The surface this antibody Fv covers is a run of β-strands and adjoining loops, with a helix at one edge, on a DUF1828 domain-containing protein from Chitinilyticum. It mixes hydrophobic side chains with acidic and polar ones. All structures and outcomes here are model predictions, and none has been checked by experiment.

Target: MHNDIELIFSPLQQKYTENDQTVEVCIYRLPDSGWTLEVVDQYNNSTIFDGEFESDQDAFDLFLSEIREQGIESFIGLAPGVVVH

Starting Fv: VH: EVQLQESGPSLVKPSQTLSLTCSVTGDSKAILMASWIRKFPGNKLEYMGYIRLIGRTQYHPSLKSRISITRDTSKNQHYLQLSSVTTEDTATYYCANHFQTYWGEGTLVTVSA VL: DIVLTQSPATLSVTPGDSVSLSCRASQSVRNRLHWYQQKSHESPRLLIKYASTLESGIPSRFSGSGSGTDFTLSINSVETEDFGMYFCQQRLSNPYTFGGGTKLEIK

Structure prediction before any mutation:
């Protein structure tokens, strides 16, 4: 059964690569909401930012700011099934 | 104000499928994501998994073969199915949003022969 | 799995005391560590997000600190409404995990 509502995706949504690591930068909204920023790593771990952005560019600028301050590694979780002692 | 409420059976027999519904009211932002958490006897919490509005799911690896989290955004409802239950699945089950700023009241499910 | 170890398991205090609760992670979770309160017969309540950010509506007597593997939840001047269970949670990598909890009880 399909019951999902219509989502509006930003043209700024993209895969972003740095230091040989790639994340999916998802920027989307409902028709009656502000923009949501969600960053998904290669293991399907998701970082969704609290709050809504007035513009999709503001969401992308925050993502770039996080990359500059924390590095792309800040979005990368553990690989599935890895055991570390 | 956002409110979440779990509903479903309180008693399930081993080998059956546990099915729960989370009904969400209030701000539409709360329907963007759903997570399910359970609390075992002895105060141990386990994050079971989530689904987001964009359709991605992620499950606890130990549950991956038995769990399904689905949604009906037109009804503001999320669903948990856990198949092949055993007595070790006895717990209080909570639905919550991803940030866990809103939680349902919780529903105790007992798995007993 | 990232294991979170909370200590002490039980902390008995008199209202007005100031207390600290510890959460240690088996590997770095950076700042992706969150704190919850759960009173008897209630659902968990988010107190602190991202190690140190106070959730809206939570009294300022609560604070969080730490990063990496060692985290602390502090309560300045415990009030009677604060007694209950406290859990830490990491949301860096799947599976997201909770600590075993600290029970804050009246002495």
């Amino acid at each position: 059964m399909h019951n999902d509502i219509e989502l509006i995706f930003s043209p700024l949504q993209q895969k972003y690569t740095e230091n040989d690591q790639t994340v999916e930068v998802c920027i989307y909204r409902l028709p009656d909401s502000g923009w949501t920023l969600e960053v998904v790593d290669q293991y399907n771990n998701s970082t969704i930012f609290d709050g809504e952005f007035e513009s999709d560019q503001d969401a992308f600028d925050l993502f770039l700011s996080e990359i500059r301050e924390q590095g792309i590694e800040s979005f990368i979780g553990l690989a599935p099934g890895v055991v570390v002692h | 104000e956002v409110q979440l409420q779990e509903s479903g059976p309180s008693l399930v027999k081993p080998s059956q499928t546990l099915s729960l519904t989370c009904s969400v009211t209030g701000d539409s932002k709360a329907i963007l994501m759903a997570s399910w958490i359970r609390k075992f006897p002895g105060n141990k919490l386990e994050y079971m998994g989530y689904i987001r509005l964009i359709g991605r799911t992620q499950y606890h690896p130990s549950l991956k073969s038995r769990i399904s989290i689905t949604r009906d955004t037109s009804k503001n409802q999320h669903y948990l199915q856990l198949s092949s239950v055993t007595t070790e699945d006895t717990a209080t089950y909570y639905c919550a949003n991803h940030f866990q700023t809103y939680w349902g009241e919780g529903t105790l499910v007992t798995v007993s022969a | 799995d990232i294991v979170l170890t909370q200590s002490p398991a039980t902390l008995s205090v008199t209202p007005g005391d100031s207390v600290s609760l510890s959460c240690r992670a088996s590997q770095s979770v950076r700042n992706r560590l969150h704190w919850y309160q759960q009173k008897s017969h209630e659902s968990p309540r988010l107190l602190i997000k991202y190690a140190s950010t106070l959730e809206s509506g939570i009294p300022s007597r609560f604070s969080g600190s730490g990063s990496g593997t060692d985290f602390t939840l502090s309560i300045n001047s415990v009030e009677t409404e604060d007694f209950g269970m406290y859990f830490c949670q990491q949301r860096l990598s799947n599976p997201y995990t909770f600590g075993g909890g600290t029970k804050l009880e009246i002495k």

Numbering is sequential along each chain. Binder residues are marked heavy-chain or light-chain, and unmarked residues belong to the target. Each candidate is compared with the reference, the best design so far.

The first candidate combines heavy-chain R56->Y in CDR-H2, heavy-chain F99->Y in CDR-H3 and light-chain R30->E in CDR-L1. The original residues respectively graze E24 and N44, lie against I48, F49 and D50, and touch S74. Predicted affinity is far lower. No reliable binding mode emerges, though losing two positive charges and adding a negative one plausibly suits this acidic target poorly.

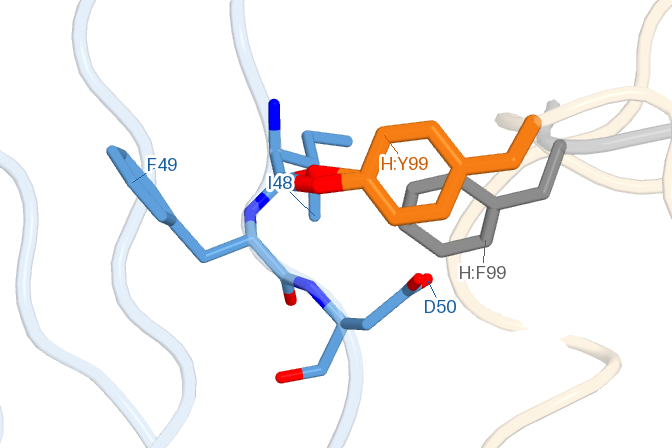
Heavy-chain F99->Y beside I48, F49 and D50, with the old side chain gray, the new one orange and target residues blue. Here and below, any dashes link polar atoms that lie close in one sampled model; the text counts only contacts that most of the models share.

Heavy-chain R56->Y is next paired with heavy-chain I54->F, at a CDR-H2 position that rests on L7 and Y28. This candidate is predicted to bind much worse. Its placement is again uncertain, and suspicion falls on the shared tyrosine without clearing the phenylalanine.

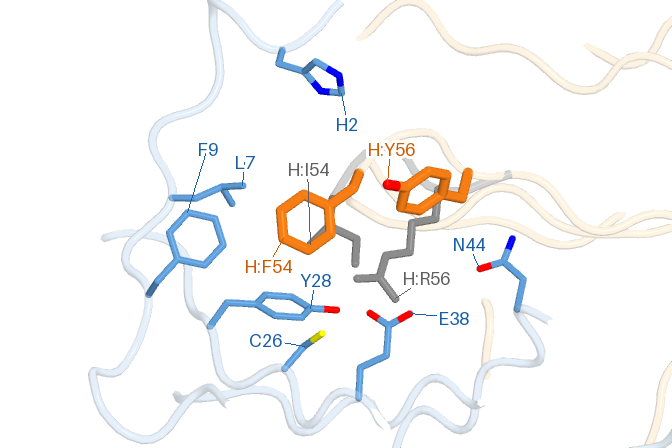
Heavy-chain I54->F and R56->Y near L7, F9, Y28, E38 and N44.

Heavy-chain L53->W enlarges a CDR-H2 residue touching L7, while light-chain R32->N removes a CDR-L1 arginine that hydrogen-bonds to T47 and the S74 backbone. The pair is expected to hurt. There is no dependable structure to explain why, although asparagine may be too short for those bonds.

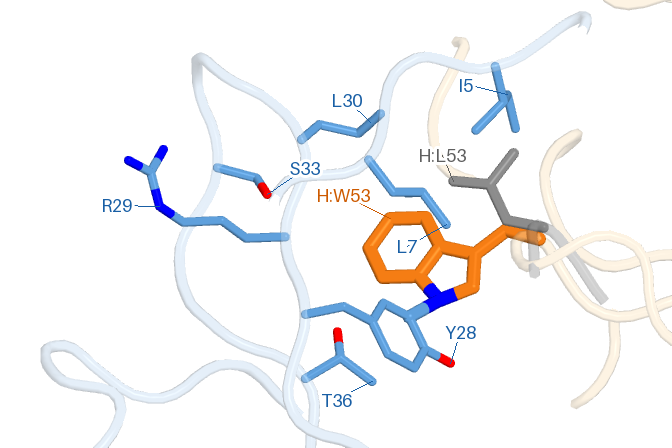
Heavy-chain L53->W among I5, L7, Y28 and L30.

Light-chain R30->F, made alone, replaces the arginine lying against S74. Predicted affinity is higher, and this becomes the reference. The ring covers both E73 and S74, suggesting that this face of the helix rewards broad packing more than charge. Elsewhere, heavy-chain K29 gains a salt bridge to E52, and light-chain S93 a bond to the L78 backbone.

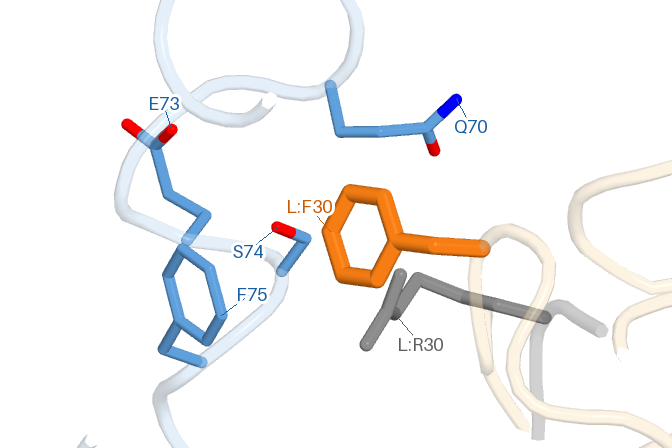
Light-chain R30->F beside Q70, E73, S74 and F75.

Heavy-chain M33->E, Y50->S and L53->W alter residues that respectively contact I48, brush S46, and sit on L7 and Y28. The prediction is essentially unchanged, and the reference stays. Glutamate and serine make no lasting contact, while tryptophan keeps both of the leucine's partners. Its apparent tolerance here points toward light-chain R32->N as the earlier liability.

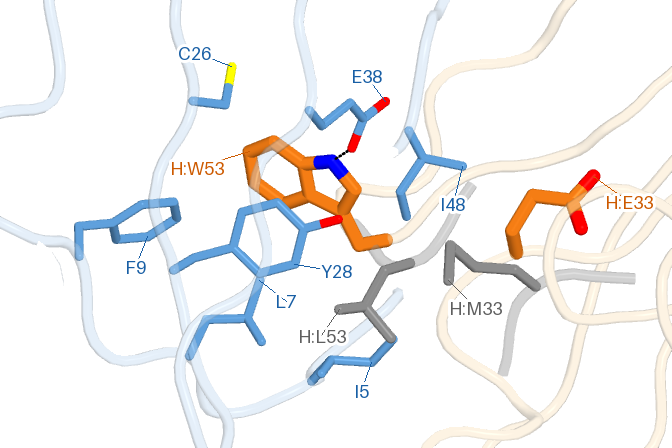
Heavy-chain L53->W and M33->E with L7, Y28, E38 and I48.

Heavy-chain Q58->R and light-chain Y96->W, in CDR-H2 and CDR-L3, replace hydrogen-bond partners of the N44 and S46 backbones, respectively. They come out level in the prediction and are not kept. Arginine bonds to Y43, N44 and N45, but tryptophan only skims S46, so gain and loss may cancel.

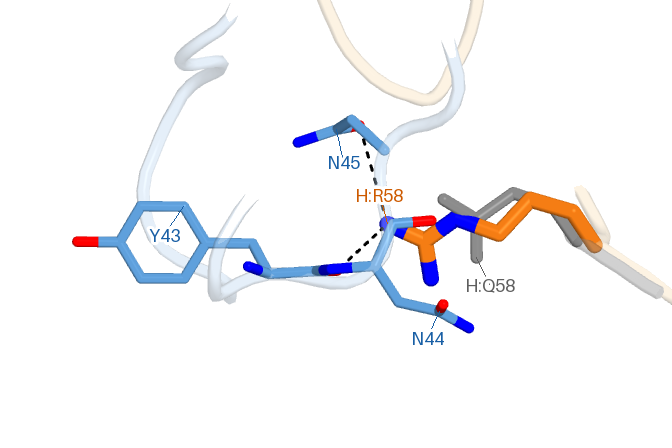
Heavy-chain Q58->R next to Y43, N44 and N45.

Heavy-chain R52->T removes a salt bridge to E38 and a hydrogen bond to N44, and heavy-chain Q58->N shortens the amide bonded to the N44 backbone. The candidate is predicted to bind better, and both mutations carry forward. Threonine nestles against E38 and I48, and asparagine keeps its bond. Heavy-chain Y50 now engages S46, and heavy-chain R56 pairs with E38. A smaller side chain may let its neighbors settle, though neither mutation is tested alone.

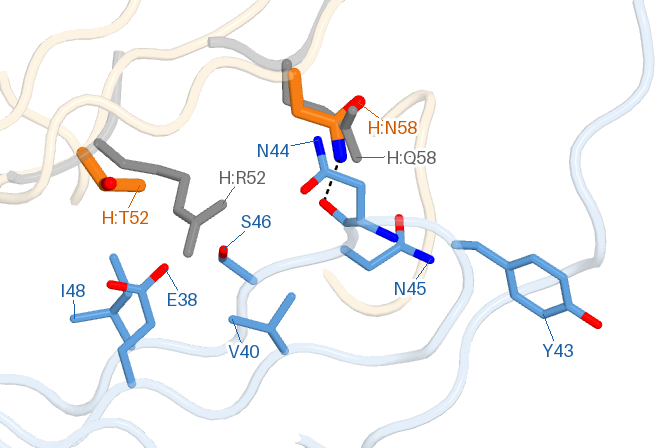
Heavy-chain R52->T and Q58->N around E38, N44, S46 and I48.

Light-chain S93->V changes a CDR-L3 serine that touches G77 and hydrogen-bonds to the L78 backbone. Predicted affinity is lower. Valine keeps the G77 contact but has no hydroxyl and loses the bond, a likely cost. Heavy-chain Y50 also loses its hold on S46.

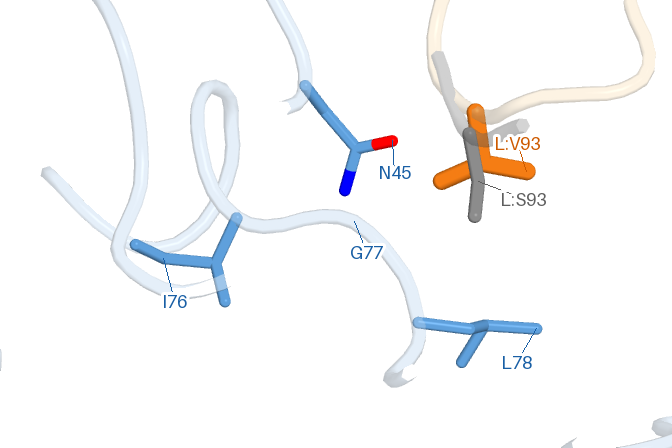
Light-chain S93->V beside I76, G77 and L78.

Heavy-chain T57->I comes with light-chain L92->K and Y96->L. The old residues respectively make a main-chain bond to N44, touch S74 and bond to the S46 backbone. Predicted binding holds steady, as does the reference. Lysine retains S74 and adds a bond to the I76 backbone, perhaps offsetting the bonds lost at the other two sites.

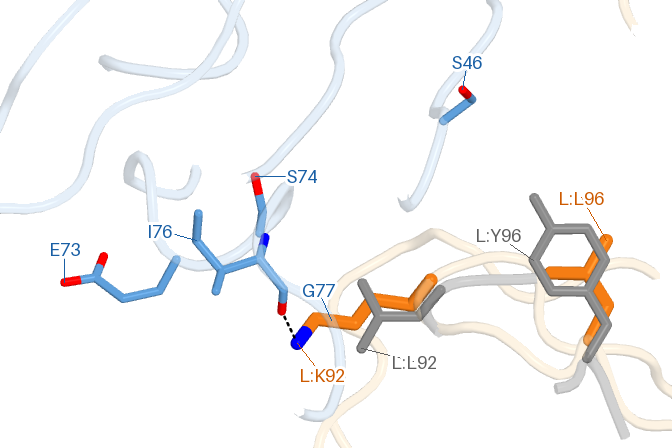
Light-chain L92->K and Y96->L near S46, S74 and I76.

Heavy-chain R56->H replaces an arginine that now bridges to E38, rests on V40 and bonds to N44. With it come light-chain F30->L, at the E73 and S74 contact, and light-chain R32->K, whose arginine engages E66 and S74. The candidate falls far behind in the prediction. The binder shifts: histidine bonds to E38 but loses N44, leucine moves to Q70, and lysine hardly reaches E66. Weakening both chains' footholds together probably dislodges it.

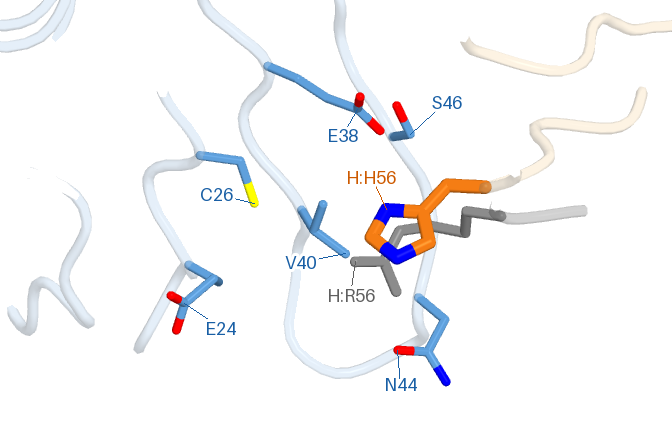
Heavy-chain R56->H among E24, E38, V40 and N44.

Light-chain R32->S, L92->M and S93->F change the partners of E66 and S74, of S74, and of G77 and L78, respectively. They are expected to hurt considerably. Methionine preserves its contact, but serine makes none that lasts, and phenylalanine lies on I76 and G77 without the L78 bond. Added bulk seems a poor substitute for these polar links.

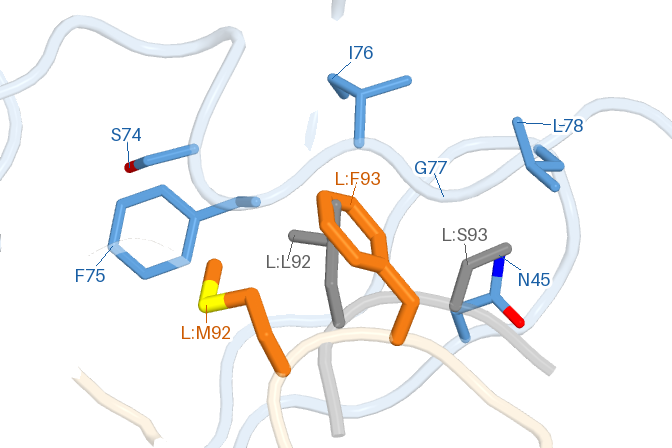
Light-chain S93->F and L92->M beside S74, I76, G77 and L78.

Light-chain Q27->W and N31->K in CDR-L1 join light-chain K49->R in the framework. The original residues touch L78, graze Q70 and form a salt bridge with D50, respectively. The candidate comes out ahead in the prediction, and all three are kept. Tryptophan spans L78 and V84, while light-chain D1 and V3 pair backbone to backbone with the target's tail at V82 and V84. Lysine and arginine make little contact, so securing the tail is the likeliest explanation, though it is not isolated.

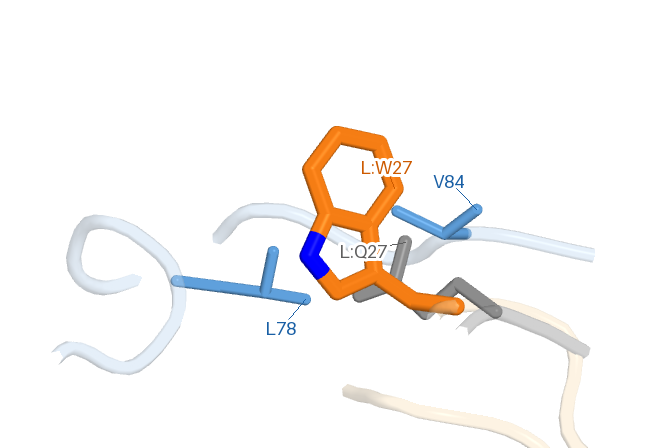
Light-chain Q27->W with L78 and V84.

Heavy-chain L53->R and R56->H are combined with light-chain N94->T. The leucine covers I5, L7 and Y28, the arginine holds E38, V40 and N44, and the asparagine's main chain bonds to N45. Predicted affinity drops sharply. Threonine keeps that bond, but the new arginine leaves I5 and L7 while bonding to T36, and histidine makes only glancing contacts. The damage probably lies in CDR-H2.

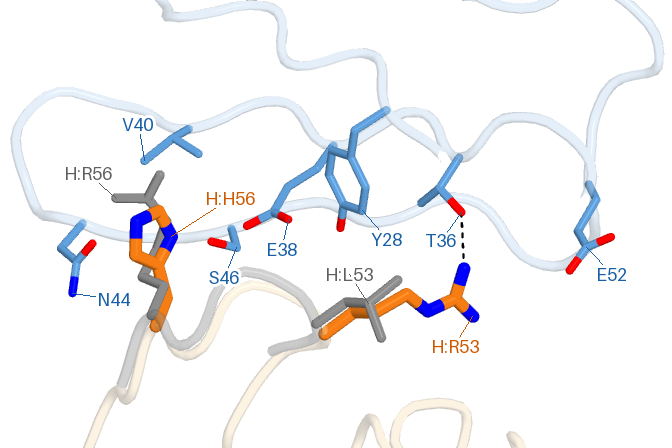
Heavy-chain L53->R and R56->H near Y28, T36, E38 and N44.

Heavy-chain Y50->Q, heavy-chain I54->S and light-chain F30->N replace residues lying respectively on S46, on L7, F9 and Y28, and on Q70, E73 and S74. This candidate is predicted to bind far worse. Glutamine and serine scarcely meet the target, and asparagine retains only S74. Smaller polar groups presumably leave too much surface uncovered.

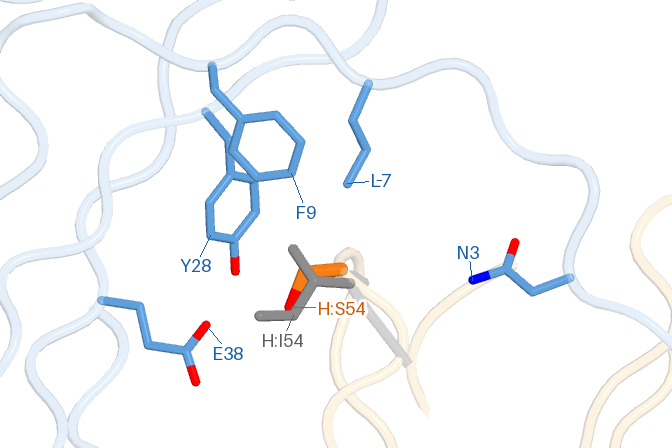
Heavy-chain I54->S facing L7, F9, Y28 and E38.

Heavy-chain Y50->W, G55->S and F99->W alter the S46 partner, a glycine grazing M1 and N3, and the ring over I48, F49 and D50. Predicted affinity is about the same, so none is adopted. Both tryptophans preserve the packing, one losing a backbone bond to S46 and the other gaining one to I48, while serine remains peripheral. Larger rings seem to fit without adding much.

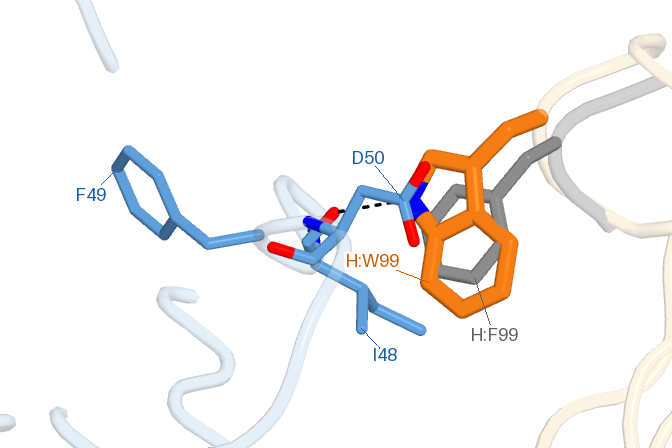
Heavy-chain F99->W against I48, F49 and D50.

Heavy-chain N58->Q restores the starting residue at the N44 backbone contact, heavy-chain H98->F changes a CDR-H3 ring on I48, and light-chain R32->K replaces the arginine at S74 and F75. The set is expected to help and becomes the reference. Glutamine bonds to Y43, N44 and N45, phenylalanine offers I48 a less polar partner, and lysine bonds to T47 and the S74 backbone. Credit cannot be divided, but the lysine's earlier poor showing likely reflected its companions or its setting.

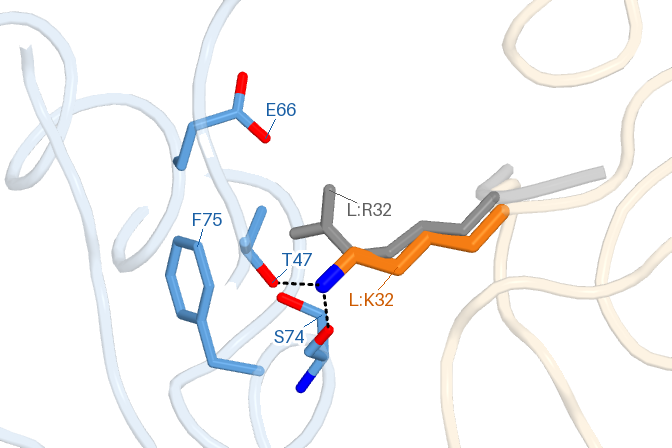
Light-chain R32->K among T47, E66, S74 and F75.

Heavy-chain I54->F and F98->G come with light-chain S93->D, changing the contacts with L7, F9 and Y28, with I48, and with G77 and L78, respectively. Predicted affinity is much lower. Phenylalanine and aspartate keep their predecessors' partners, whereas glycine gives up I48, as does heavy-chain T52. Uncovering I48 is the most visible cause, though crowding or added negative charge could contribute.

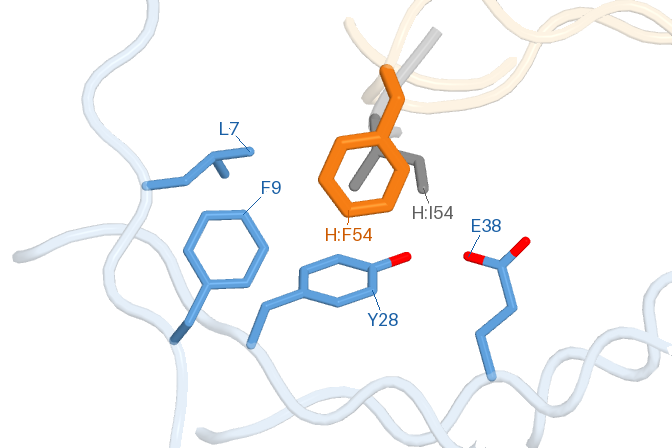
Heavy-chain I54->F beside L7, F9, Y28 and E38.

The best design overall carries heavy-chain R52->T and H98->F with light-chain Q27->W, R30->F, N31->K, R32->K and K49->R. It is predicted to bind far better than the start, with a confidently modelled interface in which light-chain R49 does reach D50.

Final Fv: VH: EVQLQESGPSLVKPSQTLSLTCSVTGDSKAILMASWIRKFPGNKLEYMGYITLIGRTQYHPSLKSRISITRDTSKNQHYLQLSSVTTEDTATYYCANFFQTYWGEGTLVTVSA VL: DIVLTQSPATLSVTPGDSVSLSCRASWSVFKKLHWYQQKSHESPRLLIRYASTLESGIPSRFSGSGSGTDFTLSINSVETEDFGMYFCQQRLSNPYTFGGGTKLEIK

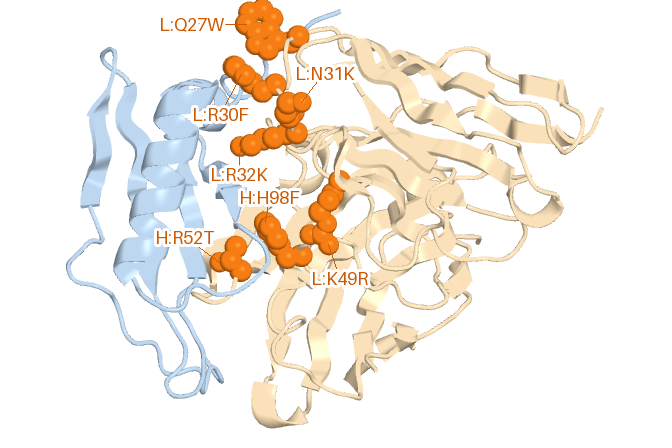
The final complex, with the target pale blue, the binder pale orange and side chains that differ from the start as orange spheres.

For this target, the predictions favor hydrophobic cover at several sites. Heavy-chain L53 and I54 lie across I5, L7, F9 and Y28, while compact heavy-chain T52 and aromatic heavy-chain F98 and F99 surround I48. Light-chain F30 covers the helix at E73 and S74, and light-chain W27 holds L78 and V84.

Between these sites, they favor well-placed polar groups: heavy-chain R56 for E24, E38 and N44, an amide at heavy-chain 58 for the N44 loop, a long basic side chain at light-chain 32 for T47 and S74, and light-chain S93 for the L78 backbone. They disfavor replacing heavy-chain R56 or I54, putting a charge at heavy-chain 53, stripping the rings from heavy-chain 98 or light-chain 30, and giving light-chain 32 a short side chain. Most of this rests on grouped mutations; only the preferences at light-chain 30, for phenylalanine over arginine, and light-chain 93, for serine over valine, come from single changes.